Substitutions in an antibody Fv modelled against a bacterial GATA-type domain-containing protein

A single tryptophan, set in a helix, was the most distinctive residue of the site examined on this bacterial GATA-type domain-containing protein. The rest of the site combined helices bearing basic and hydrophobic side chains with loops rich in acidic ones. All structures and changes in binding described here came from computation, and none was measured.

Target sequence: MGHNDHMEDDGFNDFLQEVLNGESLEKATEGITKLVIDKGVNSLSEKQRYVFKRDVLDVYTIDGCTRCESPVPWSEMYAATDNGGLCNYCWHMSEKIKHE

Starting Fv: VH: QVQLVQSGAEVKKPGASVKVSCKGSGYEFVLYKLHWVRQAPGQRLEWIGEIELLTLKTKYNQKFKGRVTLTVDISASTAYMELSSLRSEDTAVYYCARGGRDERAGFGIWGQGTLVTVSS VL: DVVMTQSPLSLPVTPGEPASISCRSSQSLLRSHGRNYLNWYLQKPGQSPQLLIYGASNRFSGVPDRFSGSGSGTDFTLKISRVEAEDVGVYYCMQNLEAPYTFGQGTKVEIK

Computed backbone of the complex, before any changes:
Amino acid sequence: MGHNDHMEDDGFNDFLQEVLNGESLEKATEGITKLVIDKGVNSLSEKQRYVFKRDVLDVYTIDGCTRCESPVPWSEMYAATDNGGLCNYCWHMSEKIKHE
Amino acid sequence: QVQLVQSGAEVKKPGASVKVSCKGSGYEFVLYKLHWVRQAPGQRLEWIGEIELLTLKTKYNQKFKGRVTLTVDISASTAYMELSSLRSEDTAVYYCARGGRDERAGFGIWGQGTLVTVSS
Amino acid sequence: DVVMTQSPLSLPVTPGEPASISCRSSQSLLRSHGRNYLNWYLQKPGQSPQLLIYGASNRFSGVPDRFSGSGSGTDFTLKISRVEAEDVGVYYCMQNLEAPYTFGQGTKVEIK
């Protein structure tokens, strides 16, 4: 299976849960994030969508892998923000090079 | 399955307006930009504009200045393109397409197209 | 606006043979960090366009490896290593560096 594009990625709620587990979010941001996990992004008010974009999406996502430029699937997104912006494949290749 | 489904064909007279709908399903609709592209018979594809669904920010091709409005009904996961003051030159197939969160990713998902015919 | 110019505009091919399509932009599509904002699409007869290549050289999900993209800056090439009957249609390059995003004229590929 090739590199998975975000169009068919169903890991978004797992990504948000990783953010909740790993970060100390403001109470409003935490509540909005839990609401998204429970009821989806479409359930947010306009004000809540603004907060969600500013304080969650803009902070904890990247546009693409810094090495191969491929879209980073939701399942890899939280790890990518911590490993220098690498998708799982490029992270693995980076680790392989270190041990050669 | 991830898909974009557009409204049916339209026949309009010059001077009228048309509003084409594009319903997204199978993914988190508001997290992506939607683009609109048209193709007149025998001509190249032509980008009309985009809407960032989470923020409602729009960009338009200046060629359509003042005649195009992009909107969305978030609760219905449906975007709309309205083109006003129609001319015969606006006869084309109109597509919606989803851009990626990666600005380089191009348009990976396309609607089936909506034929708009403008005739006297 | 960035002008995109394709050649050839018509490309009759024999099945099993390679094909090559050129795309030129009126300004560089290369940004810092070495990224090119160039896509390739195929529009099969009666269908919506489908994405083949993004970022000049990255195959979109599900695209066969007989399709490859190359080039940088202002000159780009799409290659099909062995043309198949299902590859017929019109190929478009598109720049998505700056709005309005613009397409080439199209290259009609057909079996001769």

Residues were numbered sequentially along each chain, not by an antibody scheme, and those of the binder are marked heavy or light. Each mutant was made from the parent, the best design at that point, and compared with it. The starting Fv could not be placed reliably on the target, so what its residues touched was unknown.

Light S61→L replaced a small polar side chain in CDR-L2 with a larger hydrophobic one. The substitution was predicted to be neutral and was not kept. The binding mode remained undefined.

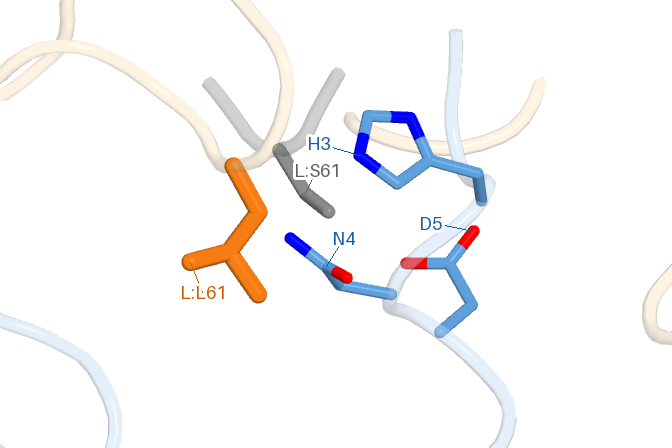
Light S61→L is shown with target H3, N4 and D5, with the old side chain in gray, the new one in orange and target residues in blue. The close-ups each come from a single predicted structure, whose polar contacts are dashed; the text counts only contacts that most of the models share.

Heavy R101→Q removed a positive charge from CDR-H3 while retaining a polar side chain. Predicted affinity decreased. No dependable pose was available to explain this, although the charge or reach of arginine may have mattered.

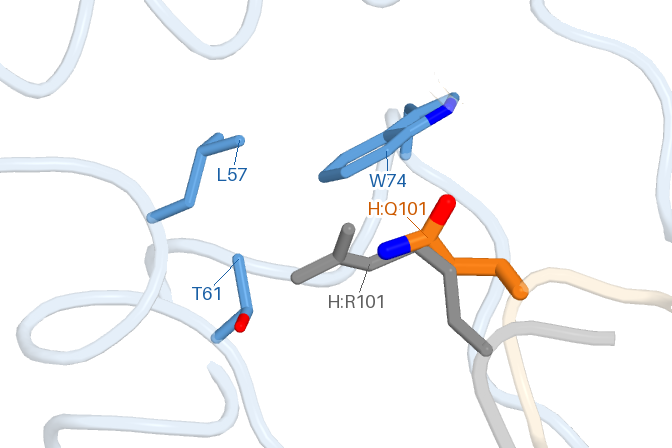
Heavy R101→Q is shown with target L57, T61 and W74.

Heavy R101→K kept the charge at the same position but carried it on an amine. This mutant ranked lower than the parent, and its placement was uncertain. Since neither glutamine nor lysine could stand in, the position probably favored the flat, hydrogen-bonding guanidinium group over charge alone.

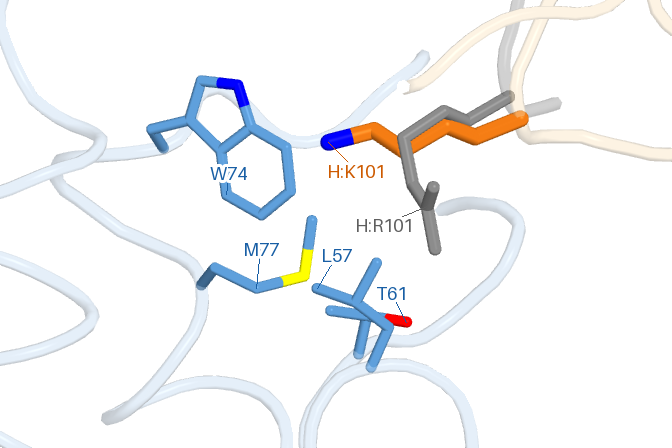
Heavy R101→K is shown with target L57, T61, W74 and M77.

Further along CDR-H3, heavy R104→S exchanged another arginine for a short, uncharged residue. The change was predicted to be harmless but offered no gain, and the parent was retained. No contacts could be assigned to the serine.

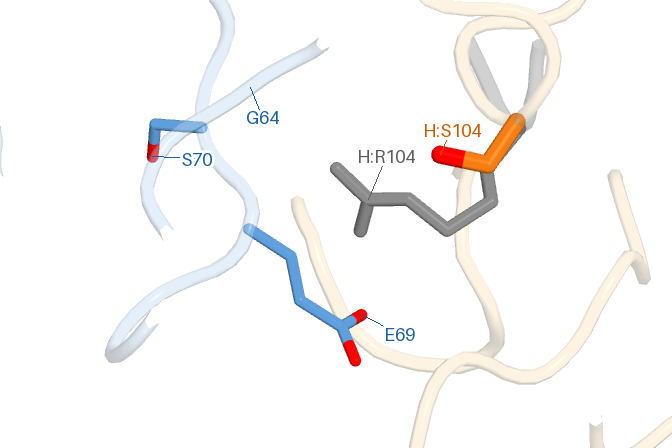
Heavy R104→S is shown with target G64, E69 and S70.

Light H33→Y put a larger aromatic side chain into CDR-L1. The predicted effect was negative, for reasons that the poorly defined complex did not reveal.

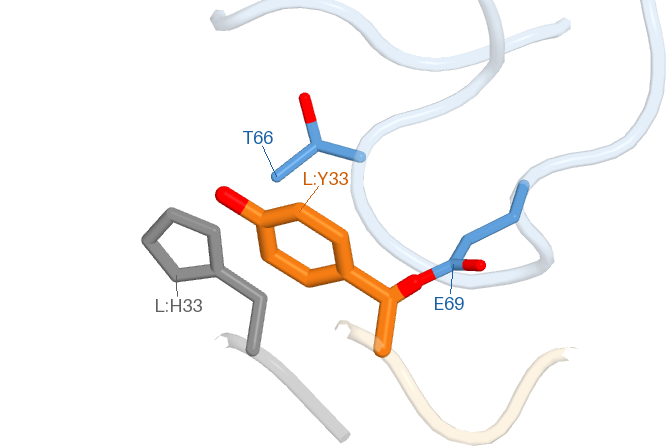
Light H33→Y is shown with target T66 and E69.

In the same loop, light R35→K swapped one basic residue for another. The mutant ranked about level with the parent and was not carried forward. Its orientation on the target was likewise unresolved.

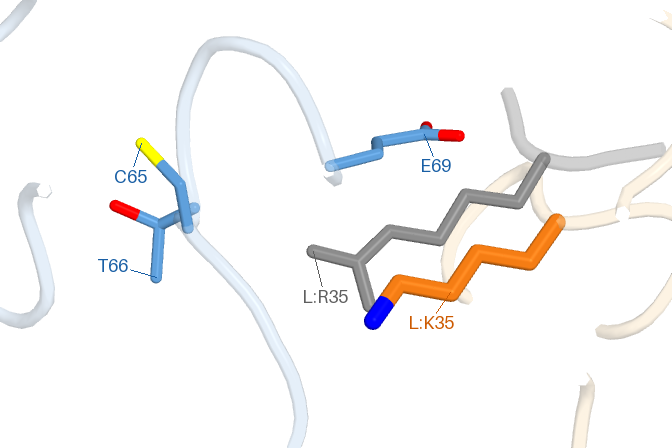
Light R35→K is shown with target C65, T66 and E69.

Heavy G26→A/L54→D added a methyl group in CDR-H1 and replaced a hydrophobic CDR-H2 residue with an acid. Together they were predicted to be deleterious. With no trustworthy pose and neither substitution tested alone, the loss could not be assigned to one of them.

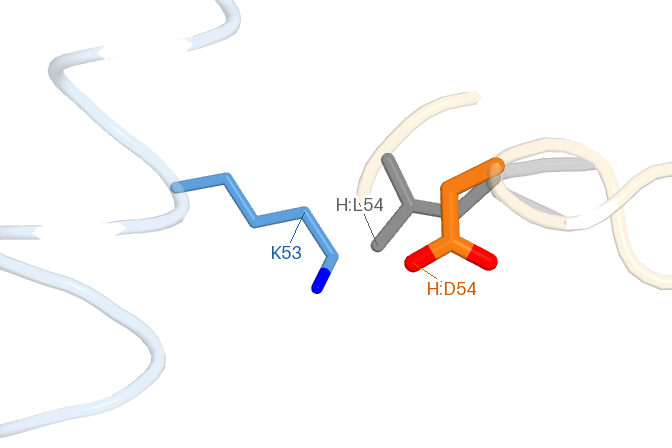
Heavy L54→D is shown with target K53, with the old binder superimposed on the new pose.

Heavy Y32→L removed an aromatic ring and its hydroxyl from CDR-H1. This was predicted to be harmful, and the model gave no reliable contacts for the leucine.

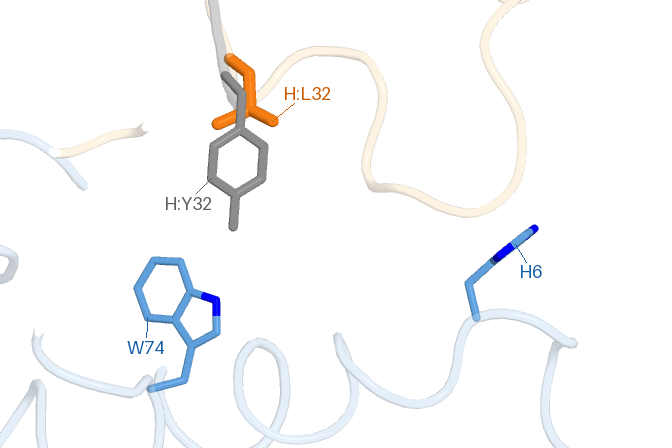
Heavy Y32→L is shown with target H6 and W74.

Heavy Y32→I placed a β-branched aliphatic residue at the same position. Predicted affinity decreased here too, again without a settled pose. The two results suggested that hydrophobicity alone could not replace the ring or hydroxyl of tyrosine.

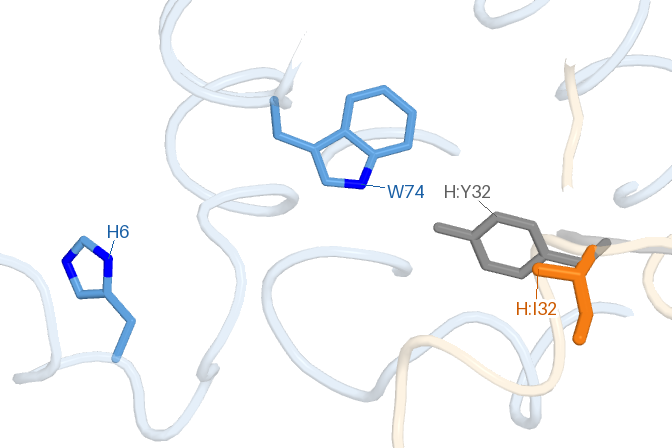
Heavy Y32→I is shown with target H6 and W74.

Heavy T55→V, in CDR-H2, exchanged a hydroxyl for a methyl group with little change of shape. The mutant ranked far higher and became the parent. The Fv now adopted a well-defined pose, in which heavy V55 lay against target K53. Lysine has a long hydrocarbon stem beneath its charge, and valine probably suited that surface better than threonine, whose hydroxyl is costly to bury without a partner.

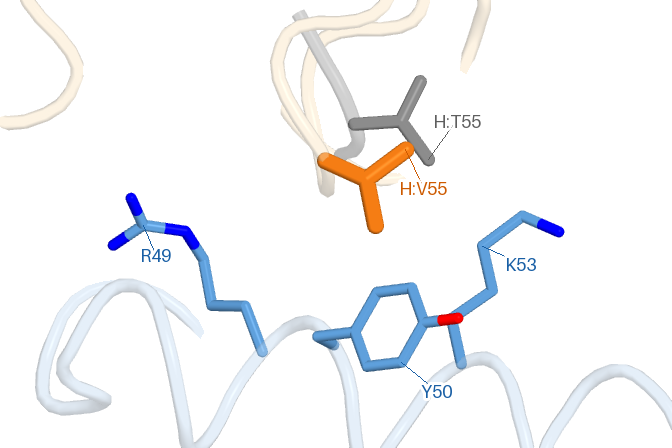
Heavy T55→V is shown with target R49, Y50 and K53.

Heavy L54→F enlarged the neighboring leucine, which rested against target R49 and K53 and formed a backbone hydrogen bond to R49. Predicted affinity decreased sharply, and the leucine was kept. The mutant could no longer be positioned with confidence, suggesting that a rigid ring did not fit where leucine met the target helix.

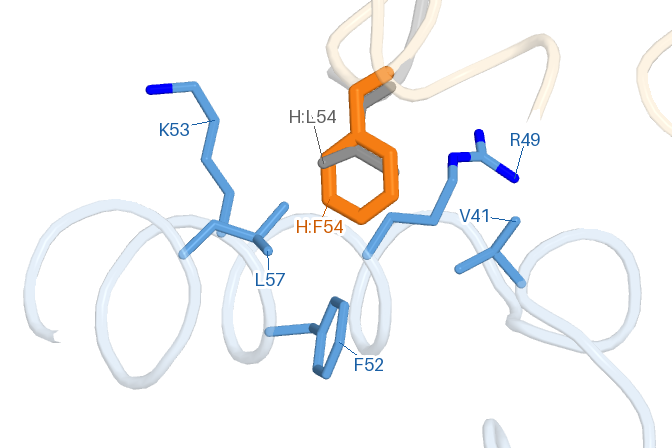
Heavy L54→F is shown with target V41, R49, F52, K53 and L57.

Heavy D102→R reversed the charge of a CDR-H3 aspartate that touched target D63, an arrangement that held two negative charges close together. The substitution was predicted to be deleterious and was dropped. The arginine did form a salt bridge with target D63 and hydrogen bonds to the backbone of target D58 and T61. Elsewhere, however, target D9 lost its packing and backbone hydrogen bond with heavy E28, as well as its hydrogen bond with heavy Y32. Accommodating the arginine may have shifted the Fv, costing more at CDR-H1 than was gained locally.

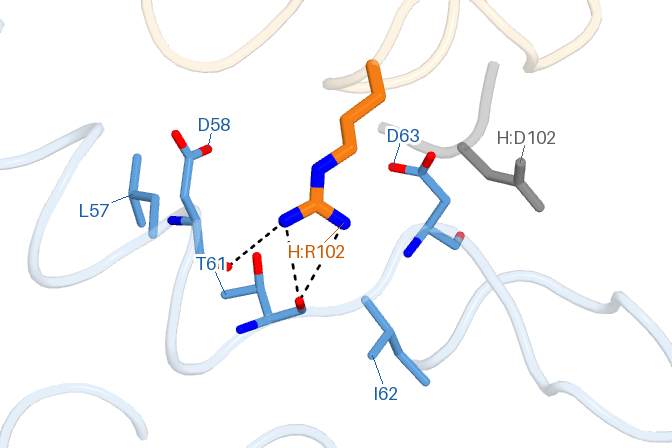
Heavy D102→R is shown with target L57, D58, T61, I62 and D63, with the old binder superimposed on the new pose.

Heavy E52→D shortened a CDR-H2 glutamate that lay alongside target K53 and formed a salt bridge with it. The predicted effect was strongly negative, and the defined pose was lost. Because the charge was unchanged, the likely cause was reach: with one methylene fewer, aspartate may have been unable to meet the lysine.

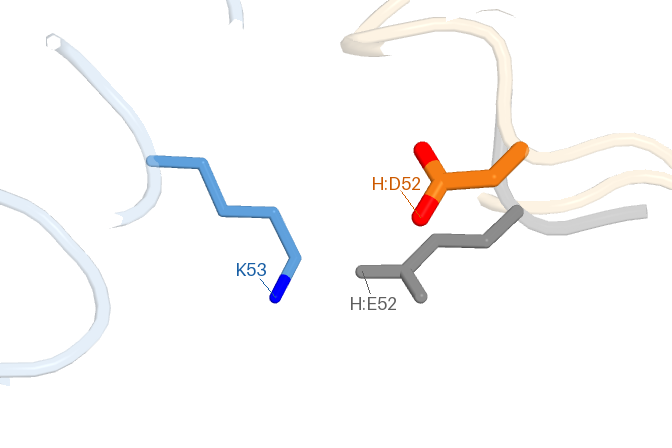
Heavy E52→D is shown with target K53.

Heavy L54→P/light R35→Y altered both chains. In the parent, the leucine contacted target R49 and K53, while the arginine touched target E69 and hydrogen-bonded to the backbone of target C65. This mutant ranked far lower and had no reliable binding mode. Proline restricts the backbone and lacks an amide hydrogen, so it could have disrupted the backbone hydrogen bond to target R49, but the tyrosine may also have contributed.

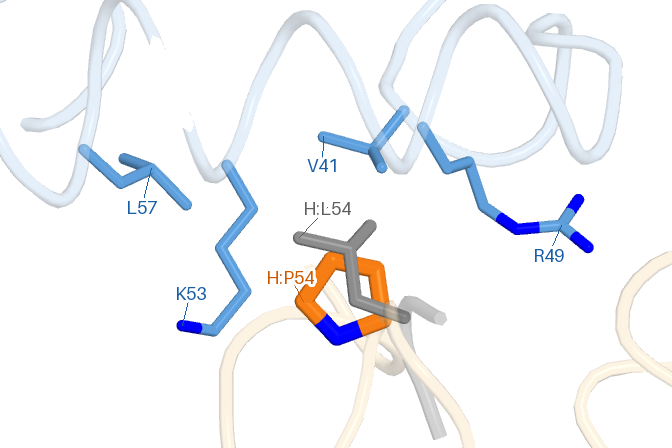
Heavy L54→P is shown with target V41, R49, K53 and L57.

Heavy D102→Y/light R35→K replaced the aspartate beside target D63 together with the arginine that contacted target C65 and E69. The pair was predicted to be beneficial, and both substitutions passed into the parent. Heavy Y102 lay against target D63 and G64, light K35 packed against target E69 and formed a salt bridge with it, and light N58 gained a contact with that same glutamate. Plausibly, tyrosine relieved the repulsion between the acids while sparing the target D9 contacts that arginine had lost. Light R35→K had been neutral alone, but in a parent without a defined pose, so the credit could not be divided.

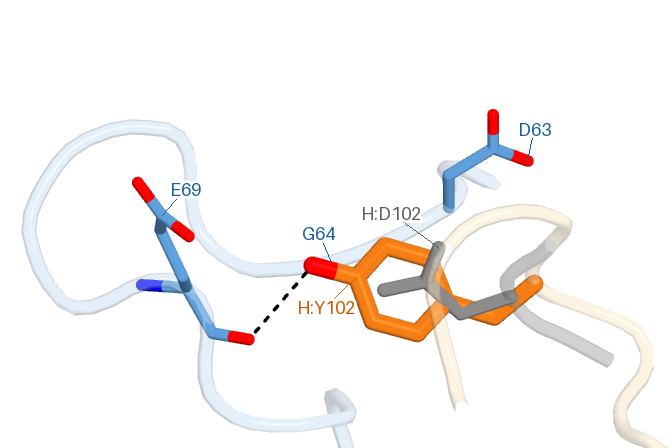
Heavy D102→Y is shown with target D63, G64 and E69.

Heavy V30→L lengthened a CDR-H1 side chain that touched target V41. Predicted affinity increased, and this mutant became the parent. The leucine kept the contact with target V41 and also reached target N42, so the gain probably came from covering more of that helix.

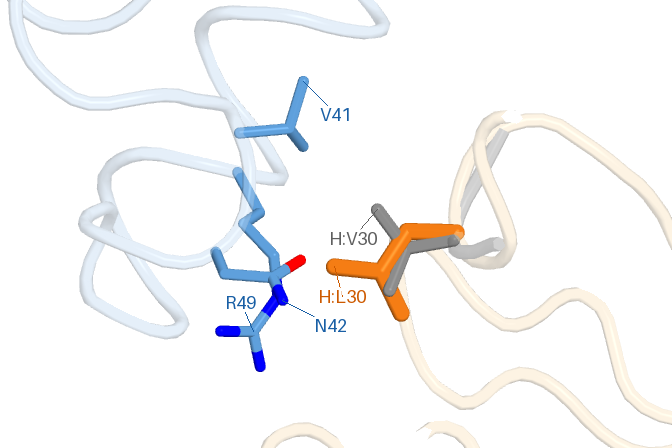
Heavy V30→L is shown with target V41, N42 and R49.

Heavy G26→K added a long basic side chain to a CDR-H1 position whose backbone was hydrogen-bonded to that of target E8. The substitution was predicted to be neutral, and the glycine stayed. The lysine only grazed target M7 and E8, and heavy V55 lost a contact with target Y50. A positive charge near an acidic loop apparently added little when it formed no salt bridge.

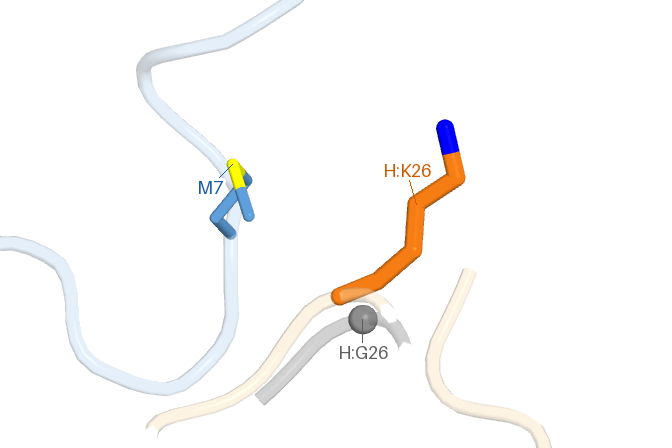
Heavy G26→K is shown with target M7.

The best design of the series carried heavy V30→L/T55→V/D102→Y and light R35→K. It ranked far higher than the starting Fv, and its interface was predicted with confidence.

Final Fv: VH: QVQLVQSGAEVKKPGASVKVSCKGSGYEFLLYKLHWVRQAPGQRLEWIGEIELLVLKTKYNQKFKGRVTLTVDISASTAYMELSSLRSEDTAVYYCARGGRYERAGFGIWGQGTLVTVSS VL: DVVMTQSPLSLPVTPGEPASISCRSSQSLLRSHGKNYLNWYLQKPGQSPQLLIYGASNRFSGVPDRFSGSGSGTDFTLKISRVEAEDVGVYYCMQNLEAPYTFGQGTKVEIK

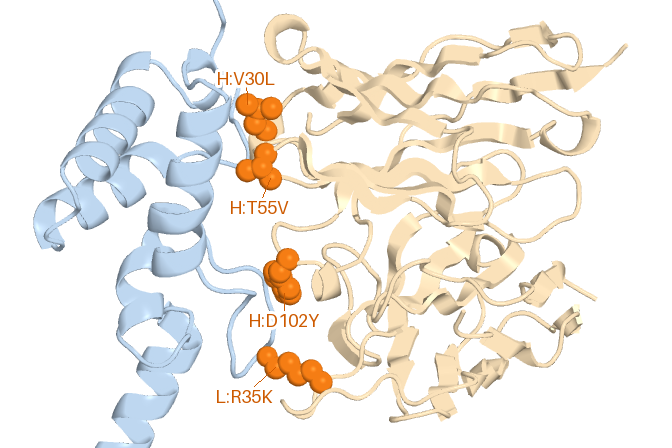
The whole final complex is shown with the target in pale blue, the binder in pale orange and the side chains that differ from the start as orange spheres.

Taken together, the predictions favored a close fit between CDR-H2 and the target helix bearing R49, Y50 and K53, where the largest effects arose. They called for a full-length glutamate at heavy 52 to pair with target K53, leucine at heavy 54, and a small nonpolar residue, valine, at heavy 55. In CDR-H1 they favored leucine at heavy 30 to span target V41 and N42, and tyrosine at heavy 32, whose hydrogen bond to target D9 an aliphatic side chain could not supply. Heavy L31 covered target F12, while the backbones of heavy G26 and E28 and a salt bridge from heavy R98 held target E8 and D9.

In CDR-H3, the predictions favored arginine at heavy 101, which in the final model lay against the site's tryptophan, target W74, and hydrogen-bonded to the backbone of target V72. They also favored an uncharged tyrosine at heavy 102, at least in combination with lysine at light 35. Target E69 was surrounded by a salt bridge from heavy R104, hydrogen bonds from heavy Y102, light Y54 and light N58, and packing from light K35, whose salt bridge was absent from the final model. The importance of heavy R104 remained uncertain, since serine had been neutral there in the starting Fv.

The changes to avoid, according to the predictions, were a shorter acid at heavy 52, a bulky ring at heavy 54 (and possibly proline or aspartate), a return to threonine at heavy 55, aliphatic residues at heavy 32, tyrosine at light 33, and even a conservative replacement of heavy R101. A new salt bridge to target D63 was also disfavored when it came with the loss of contacts to target D9.